A glutamine sits on a loop of a flavin reductase from Virgisporangium, in a stretch crowded with charged residues and prolines. That loop and the end of a nearby helix form the site for an antibody Fv. All structures and binding outcomes here are computational estimates, and none has been measured.

Target sequence: MPEQAPPEHTPRRPDWICRDCQEPWPCPTRQAMLLDERRDQPVAVVLYLAGCYQEASTQLTDLGPDAVYDRMFGWLGARSK

Starting antibody, numbered sequentially along each chain: VH: EVQLVESGGGLVQPGGSLRLSCAASGFTISSNQMHWVRQAPGKGLEWVASIKADVDYTSYADSVKGRFTISADTSKNTAYLQMNSLRAEDTAVYYCARESKEYDESTRIILIYMDYWGQGTLVTVSS VL: DIQMTQSPSSLSASVGDRVTITCRASQSIFLSLAWYQQKPGKAPKLLIYSASYLQSGVPSRFSGSRSGTDFTLTISSLQPEDFATYYCQQLYDPPVTFGQGTKVEIK

The two are predicted to dock like this:
Amino acid sequence: MPEQAPPEHTPRRPDWICRDCQEPWPCPTRQAMLLDERRDQPVAVVLYLAGCYQEASTQLTDLGPDAVYDRMFGWLGARSK
Amino acid sequence: EVQLVESGGGLVQPGGSLRLSCAASGFTISSNQMHWVRQAPGKGLEWVASIKADVDYTSYADSVKGRFTISADTSKNTAYLQMNSLRAEDTAVYYCARESKEYDESTRIILIYMDYWGQGTLVTVSS
Amino acid sequence: DIQMTQSPSSLSASVGDRVTITCRASQSIFLSLAWYQQKPGKAPKLLIYSASYLQSGVPSRFSGSRSGTDFTLTISSLQPEDFATYYCQQLYDPPVTFGQGTKVEIK
Repeated sequence: MPEQAPPEHTPRRPDWICRDCQEPWPCPTRQAMLLDERRDQPVAVVLYLAGCYQEASTQLTDLGPDAVYDRMFGWLGARSK
Repeated sequence: EVQLVESGGGLVQPGGSLRLSCAASGFTISSNQMHWVRQAPGKGLEWVASIKADVDYTSYADSVKGRFTISADTSKNTAYLQMNSLRAEDTAVYYCARESKEYDESTRIILIYMDYWGQGTLVTVSS
Repeated sequence: DIQMTQSPSSLSASVGDRVTITCRASQSIFLSLAWYQQKPGKAPKLLIYSASYLQSGVPSRFSGSRSGTDFTLTISSLQPEDFATYYCQQLYDPPVTFGQGTKVEIK
């Protein structure tokens, strides 16, 4: 096996498909990773998702901005586990 | 019926320019990501560039960045590849291809594939 | 960049043979792999997408499978029209990359 970096679960542009699992991004795995990271770095996680929201709003134009917002942030209220 | 027809190939000197066209019918070109893929004589396939015109998304292979520009004219349902500063290694048959997506609800996976290709147009870069 | 390593580079086979072509990705691409057939002077033709889905109009003797980052195209009983060059392609992330091709020749 070639040396393997951990899966990053980052989005494939311009459709925002998870590169590692092909689910709509943020995929459930990425959401879990970000919820865990939020415990230690809550501002960094929110800023990262805000950048994603800004870019995705220009690319997911079939969705309205409210739908893109819900997609990027709506799962953050789902406390882990 | 979906069809893609490339045109604009020909013989050109190194350092010259050509503009390739990919005329689409049977679908609206801005609704799909479109690709240019080339094949040098006797060689394999090499991706060149992609565009999703409805969102102004473009991407390029490193070998052509700064020299090639992909664009689309939605009123003519046509994608273009502007090739500048051509080199001998750009000699190839250039295909355009359509990317399609299919969402599988049961697995929640988005399936991606290039289902339609044009017949290709030959670009020869030679002194 | 994701490299696609295809093997063999060429093979000779007889009509009726079972033919297997392998493609390995340099990293996980999940199911985002397609197989193409190309005959001389023609555009590539999609055979298999997402590792194992058969494109409409493609004979059922073609099949695809995946084990981790290893992907296989199988032709269960080679026909005269199947002598061609076959390419795998990842669509996981740009740059889109292809295997170097496998030429299937008559023995």

Our glutamine is target Q22, which lies between VH I109 and I110 and VL F30 and S32 in the starting model. Salt bridges link VH E99, K101 and R108 to target R12, D15 and E23, and VL D93 to target R19. Each mutant is built on the best design so far and compared with it.

Would I to V at VH position 112, with F to V at VL position 30, make a stronger or weaker candidate? Weaker, the prediction says. VH I112 rested against target R12 and I17, and VL F30 covered target D20, C21 and Q22. The mutant cannot be placed reliably, but both valines are smaller and may leave gaps.

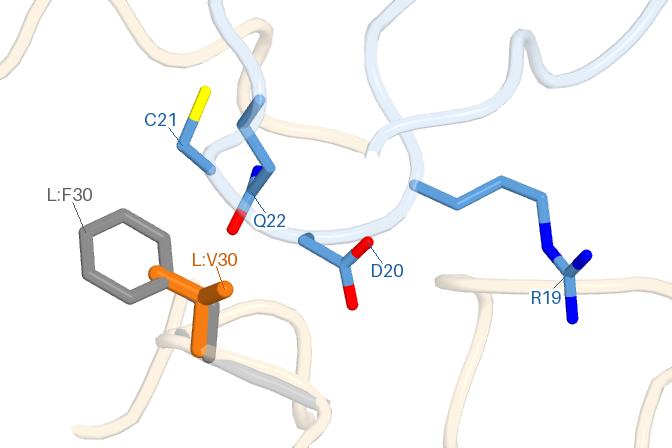
F to V at VL position 30, overlaid on the earlier pose near target R19 to Q22, with old side chains gray, new ones orange and target residues blue. In every panel, a dashed line is a polar contact in that particular model; the text counts only contacts that most of the models share.

How is binding affected by V to Y at VH position 55? Negatively, in the model. This CDR-H2 valine touched target Q59 and T61 at the helix end. The mutant's pose is uncertain, though a large ring may simply not fit there.

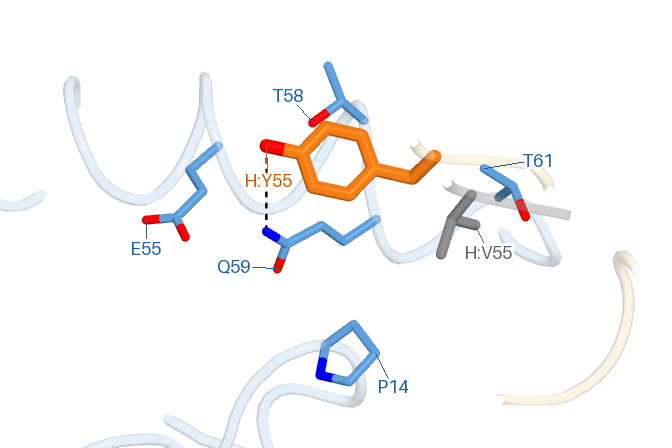
V to Y at VH position 55, near target T58, Q59 and T61.

True or false: I to R at VH position 109, with P to E at VL position 94, strengthens binding. True, predicted binding improves greatly, and both mutations carry forward. The arginine leans on target Q22 as the isoleucine did, while neither residue at VL 94 makes steady contact. VH I110 even loses a hydrogen bond to Q22, and VL F30 loses touch with target C21 and Q22, so the contacts don't explain the gain.

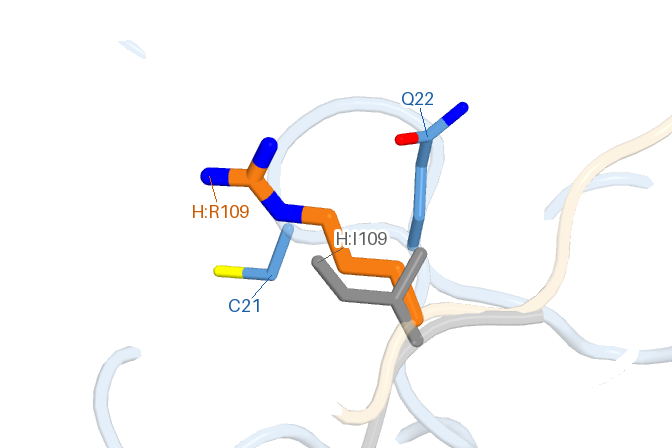
I to R at VH position 109, beside target C21 and Q22.

Does D to N at VH position 54 strengthen binding? No, computed binding stays about the same, so the aspartate remains. It grazed target T61, and the asparagine grazes T61 and D62. Elsewhere VH Q33 reaches target P14 and VH K52 pairs with target D15, without evident benefit.

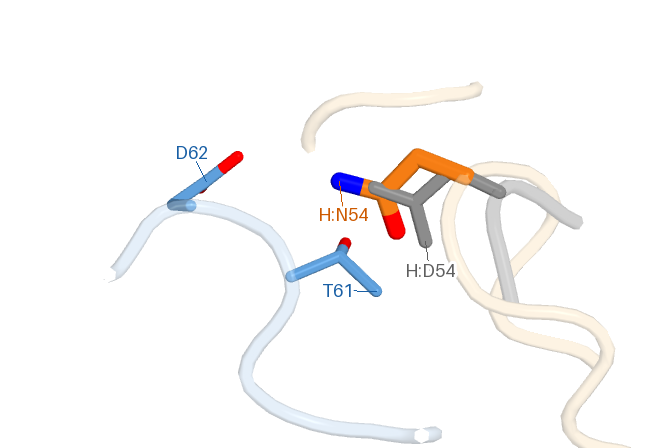
D to N at VH position 54, near target T61 and D62.

A basic question: what do R to L at VH position 109 and I to K at VH position 112 do to affinity? They are predicted to reduce it sharply. The old residues lay against target Q22 and R12 respectively, and no dependable pose emerges. A lysine beside R12 could be repelled, though the leucine may share the blame.

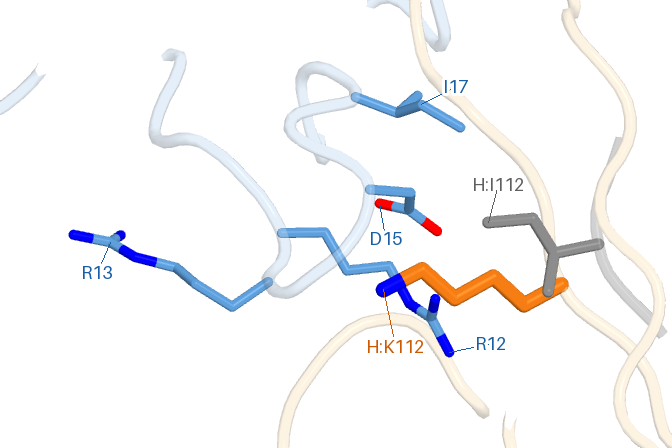
I to K at VH position 112, overlaid on the earlier pose near target R12, D15 and I17.

Is the candidate stronger or weaker with Y to S at VH position 57 and S to R at VL position 28? Much weaker, by the model's estimate. VH Y57 lay across target R13 and P14, whereas VL S28 had no lasting contact. The new arrangement is unclear, but losing the ring is the likelier cause, since aromatics stack well against proline and arginine.

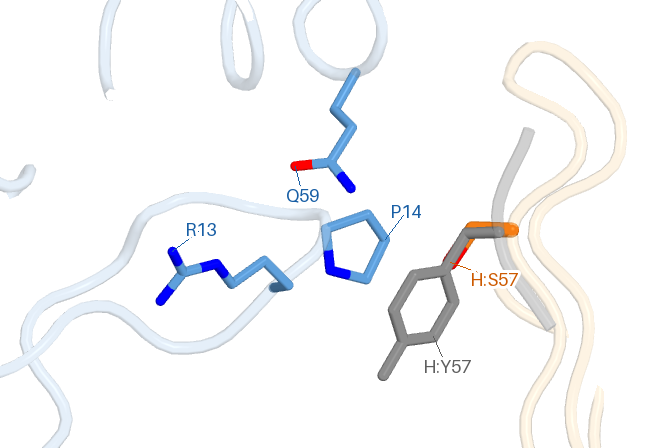
Y to S at VH position 57, near target R13, P14 and Q59.

How does binding respond to R to I at VH position 109 plus Y to R at VL position 53? It is predicted to weaken. The isoleucine still touches target Q22, and VL 53 stays clear of the target. The contacts that VH I110 and VL F30 lost earlier return, so more contacts need not mean a better design. A polar residue may suit VH 109 better, but this pair cannot prove it.

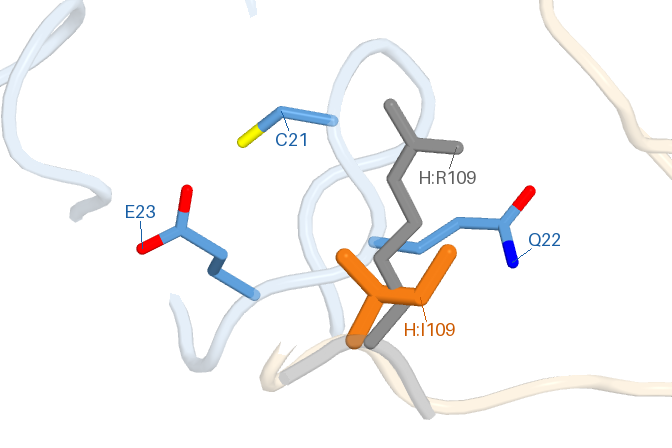
R to I at VH position 109, beside target C21, Q22 and E23.

True or false: V to G at VH position 55 strengthens binding. True, modelled binding improves, and the glycine is kept. It gives up the valine's packing against target Q59 and T61, only brushing T58 and T61. However, VH D54 now touches and hydrogen-bonds to T61, and VH Q33 meets target P14. Removing the side chain probably lets the loop settle closer, which also fits the tyrosine result.

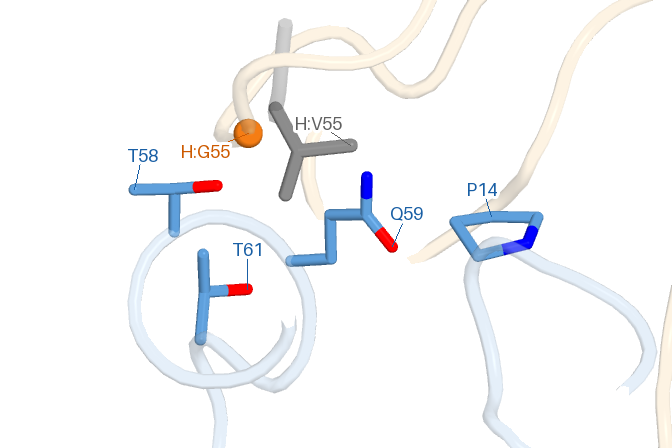
V to G at VH position 55, near target T58, Q59 and T61.

Does Y to W at VL position 92 strengthen binding? No, predicted binding gets much weaker. The tyrosine touched and hydrogen-bonded to target R19 and D20. The tryptophan abandons D20 and spreads over target R12, I17, R19 and Q22. Far away, VH D54 and D56 lose their bonds to target T61 and T58 while VH S30 and K52 find new partners, suggesting that the whole antibody has shifted.

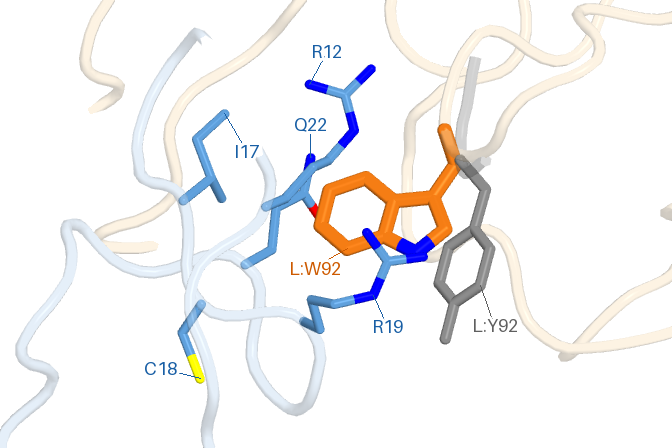
Y to W at VL position 92, with the old binder overlaid on the new pose near target R12, I17, R19 and Q22.

What happens to affinity with Y to R at VH position 103, Y to W at VL position 92 and P to K at VL position 95? The model has it rising, and all three carry forward. This time the tryptophan keeps hydrogen bonds to target D20 and the R19 backbone. VH R109 and VL S50 gain hydrogen bonds to target Q22, and VH R108 regains its salt bridge with target E23. Neither VH 103 nor VL 95 holds a steady contact before or after, but since the tryptophan fared badly alone, one or both may help indirectly, perhaps through loop shape.

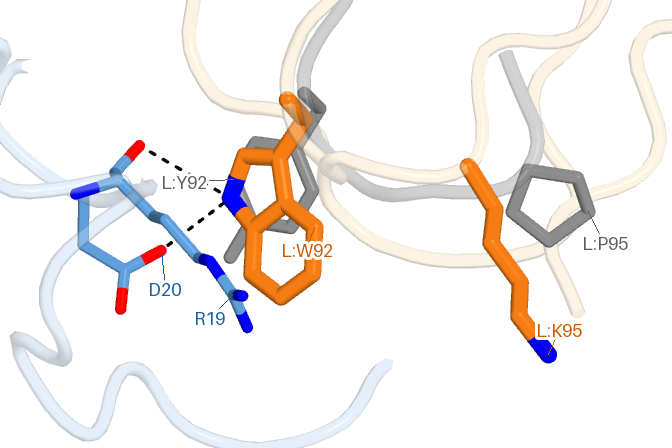
Y to W at VL position 92 and P to K at VL position 95, shown with target R19 and D20.

Would K to T at VH position 52, R to S at VH position 109 and E to A at VL position 94 give a stronger or weaker candidate? A far weaker one, as computed. VH K52 touched target P14, and VH R109 bonded to target Q22. VL E94 had by now settled against target R12 and R13, with a hydrogen bond to the R13 backbone and a salt bridge to R19. Shorter side chains probably sacrifice these contacts, but the pose is unresolved and the losses cannot be separated.

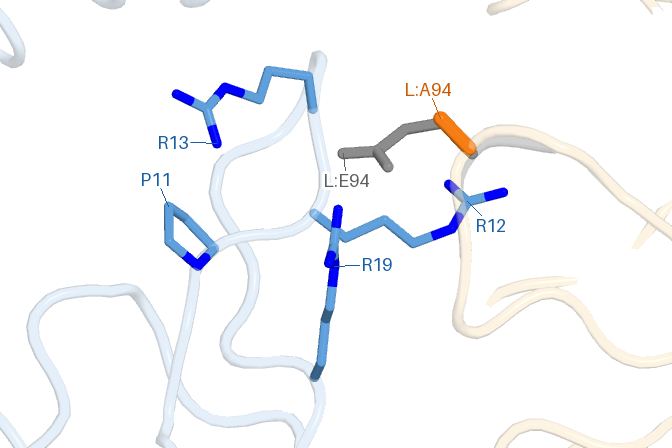
E to A at VL position 94, overlaid on the earlier pose near target R12, R13 and R19.

How is binding affected by S to N at VL position 32? Very negatively, the model predicts. The asparagine keeps the serine's hydrogen bond to target Q22, presses against that residue and bonds to the target R19 backbone. But VH R109 loses its bond to Q22, and VL F30 slips off target C21 and Q22. The larger side chain seems to crowd its neighbors out.

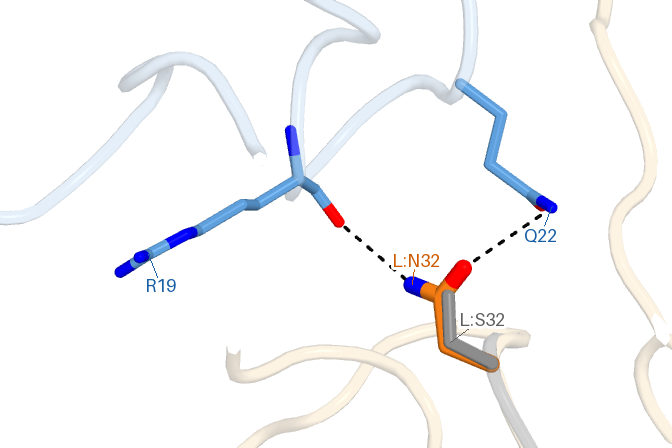
S to N at VL position 32, beside target R19 and Q22.

True or false: Y to Q at VH position 57 strengthens binding. False; expected binding falls steeply. The tyrosine covered target R13, P14 and Q59, and without it the model finds no trustworthy pose. This lone mutation supports what the serine mutant suggested: the broad ring seems to matter.

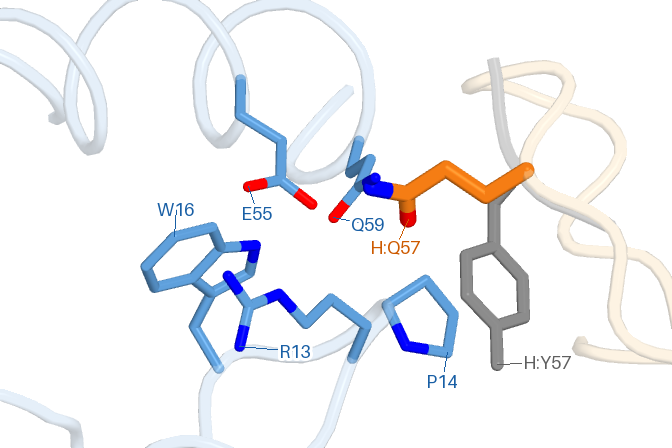
Y to Q at VH position 57, overlaid on the earlier pose near target R13, P14 and Q59.

Do R to T at VH position 109, F to Y at VL position 30 and W to Y at VL position 92 strengthen binding? No, it is predicted to stay about level, and none is adopted. The threonine touches target Q22 without the arginine's hydrogen bond. VL Y30 covers target D20 to Q22 as the phenylalanine did, and VL Y92 bonds to target R19 and D20. These look like workable substitutes, at least together.

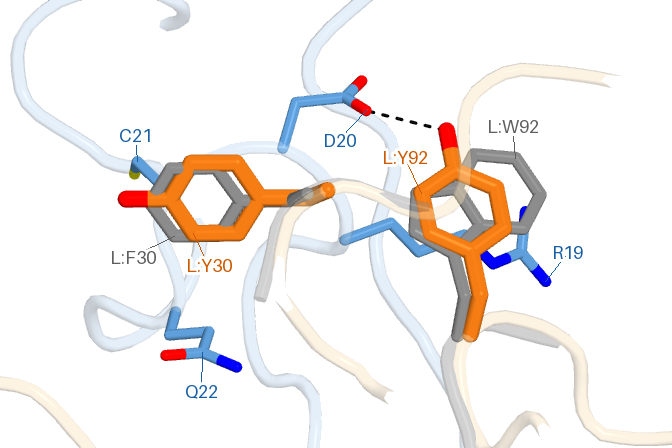
F to Y at VL position 30 and W to Y at VL position 92, beside target R19 to Q22.

What does Q to Y at VL position 27 do to affinity? It leaves the predicted affinity much as it was, so the glutamine stays. Neither residue engages the target consistently, which probably explains the indifference.

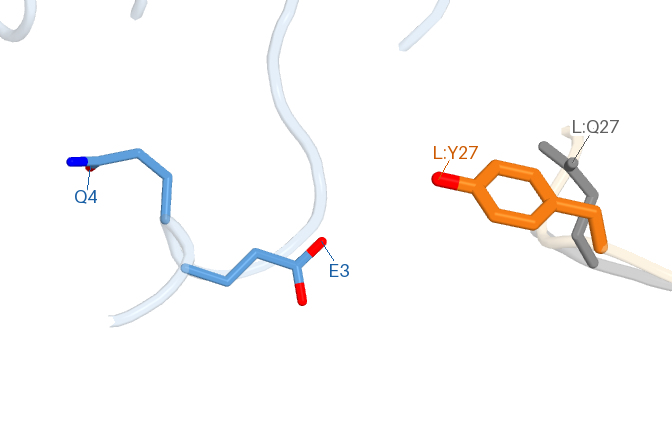
Q to Y at VL position 27, shown with target E3 and Q4.

Is the candidate stronger or weaker with R to F at VH position 109, L to H at VL position 31 and L to E at VL position 91? Far weaker, according to the model. VH R109 hydrogen-bonded to target Q22, VL L31 skimmed it, and the VL L91 backbone bonded to target R12. The mutant's placement is unreliable. Two new rings near Q22 could crowd it, or the new charge could disturb CDR-L3.

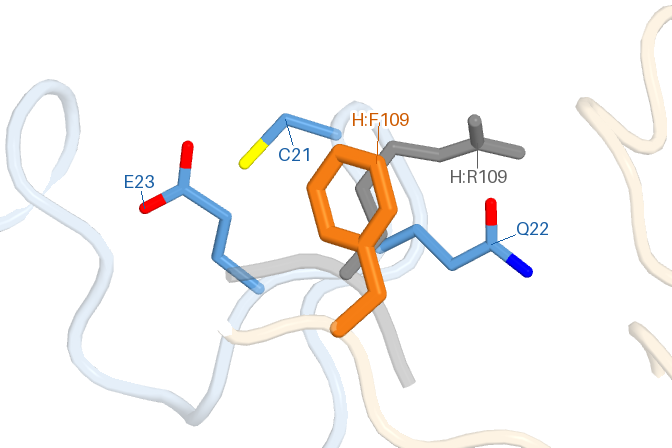
R to F at VH position 109, near target C21, Q22 and E23.

The best design overall carries VH G55, R103 and R109 with VL W92, E94 and K95. It has a confidently modelled interface and is predicted to bind far better than the start.

Final sequence: VH: EVQLVESGGGLVQPGGSLRLSCAASGFTISSNQMHWVRQAPGKGLEWVASIKADGDYTSYADSVKGRFTISADTSKNTAYLQMNSLRAEDTAVYYCARESKERDESTRRILIYMDYWGQGTLVTVSS VL: DIQMTQSPSSLSASVGDRVTITCRASQSIFLSLAWYQQKPGKAPKLLIYSASYLQSGVPSRFSGSRSGTDFTLTISSLQPEDFATYYCQQLWDEKVTFGQGTKVEIK

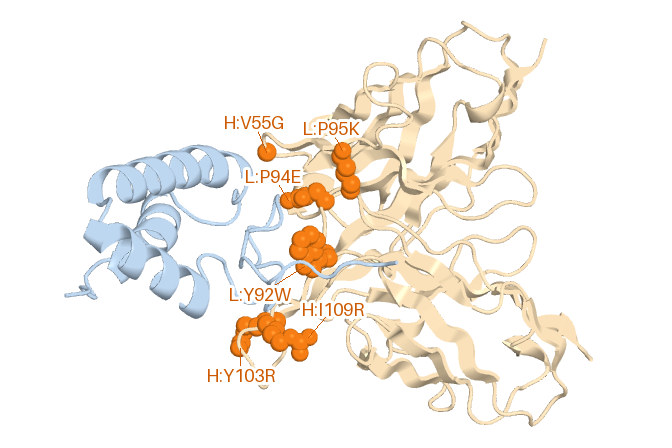
The final complex, with the target pale blue, the antibody pale orange and side chains that differ from the start as orange spheres.

So what does this target want? The predictions favor surrounding target Q22 with hydrogen bonds from a small serine at VL 32, VL S50 and the VH I110 backbone, alongside an aromatic ring at VL 30. VH 109 does well with arginine, though threonine passed in one combination. They also favor tyrosine at VH 57 over target R13 and P14, isoleucine at VH 112 against target R12, and glycine at VH 55, leaving VH D54 room to reach target T61.

Complementary charges complete the modelled interface: VH E99 and VL D93 and E94 face the target's arginines, while VH K101 and R108 face its acids. VL 92 suits an aromatic that bonds to target R19 and D20, with tryptophan working only alongside other mutations. The predictions argue against bulk at VH 55, enlarging VL 32 and removing the ring at VH 57. Less certainly, they also discourage shrinking VL 30 and shortening or charging VH 112.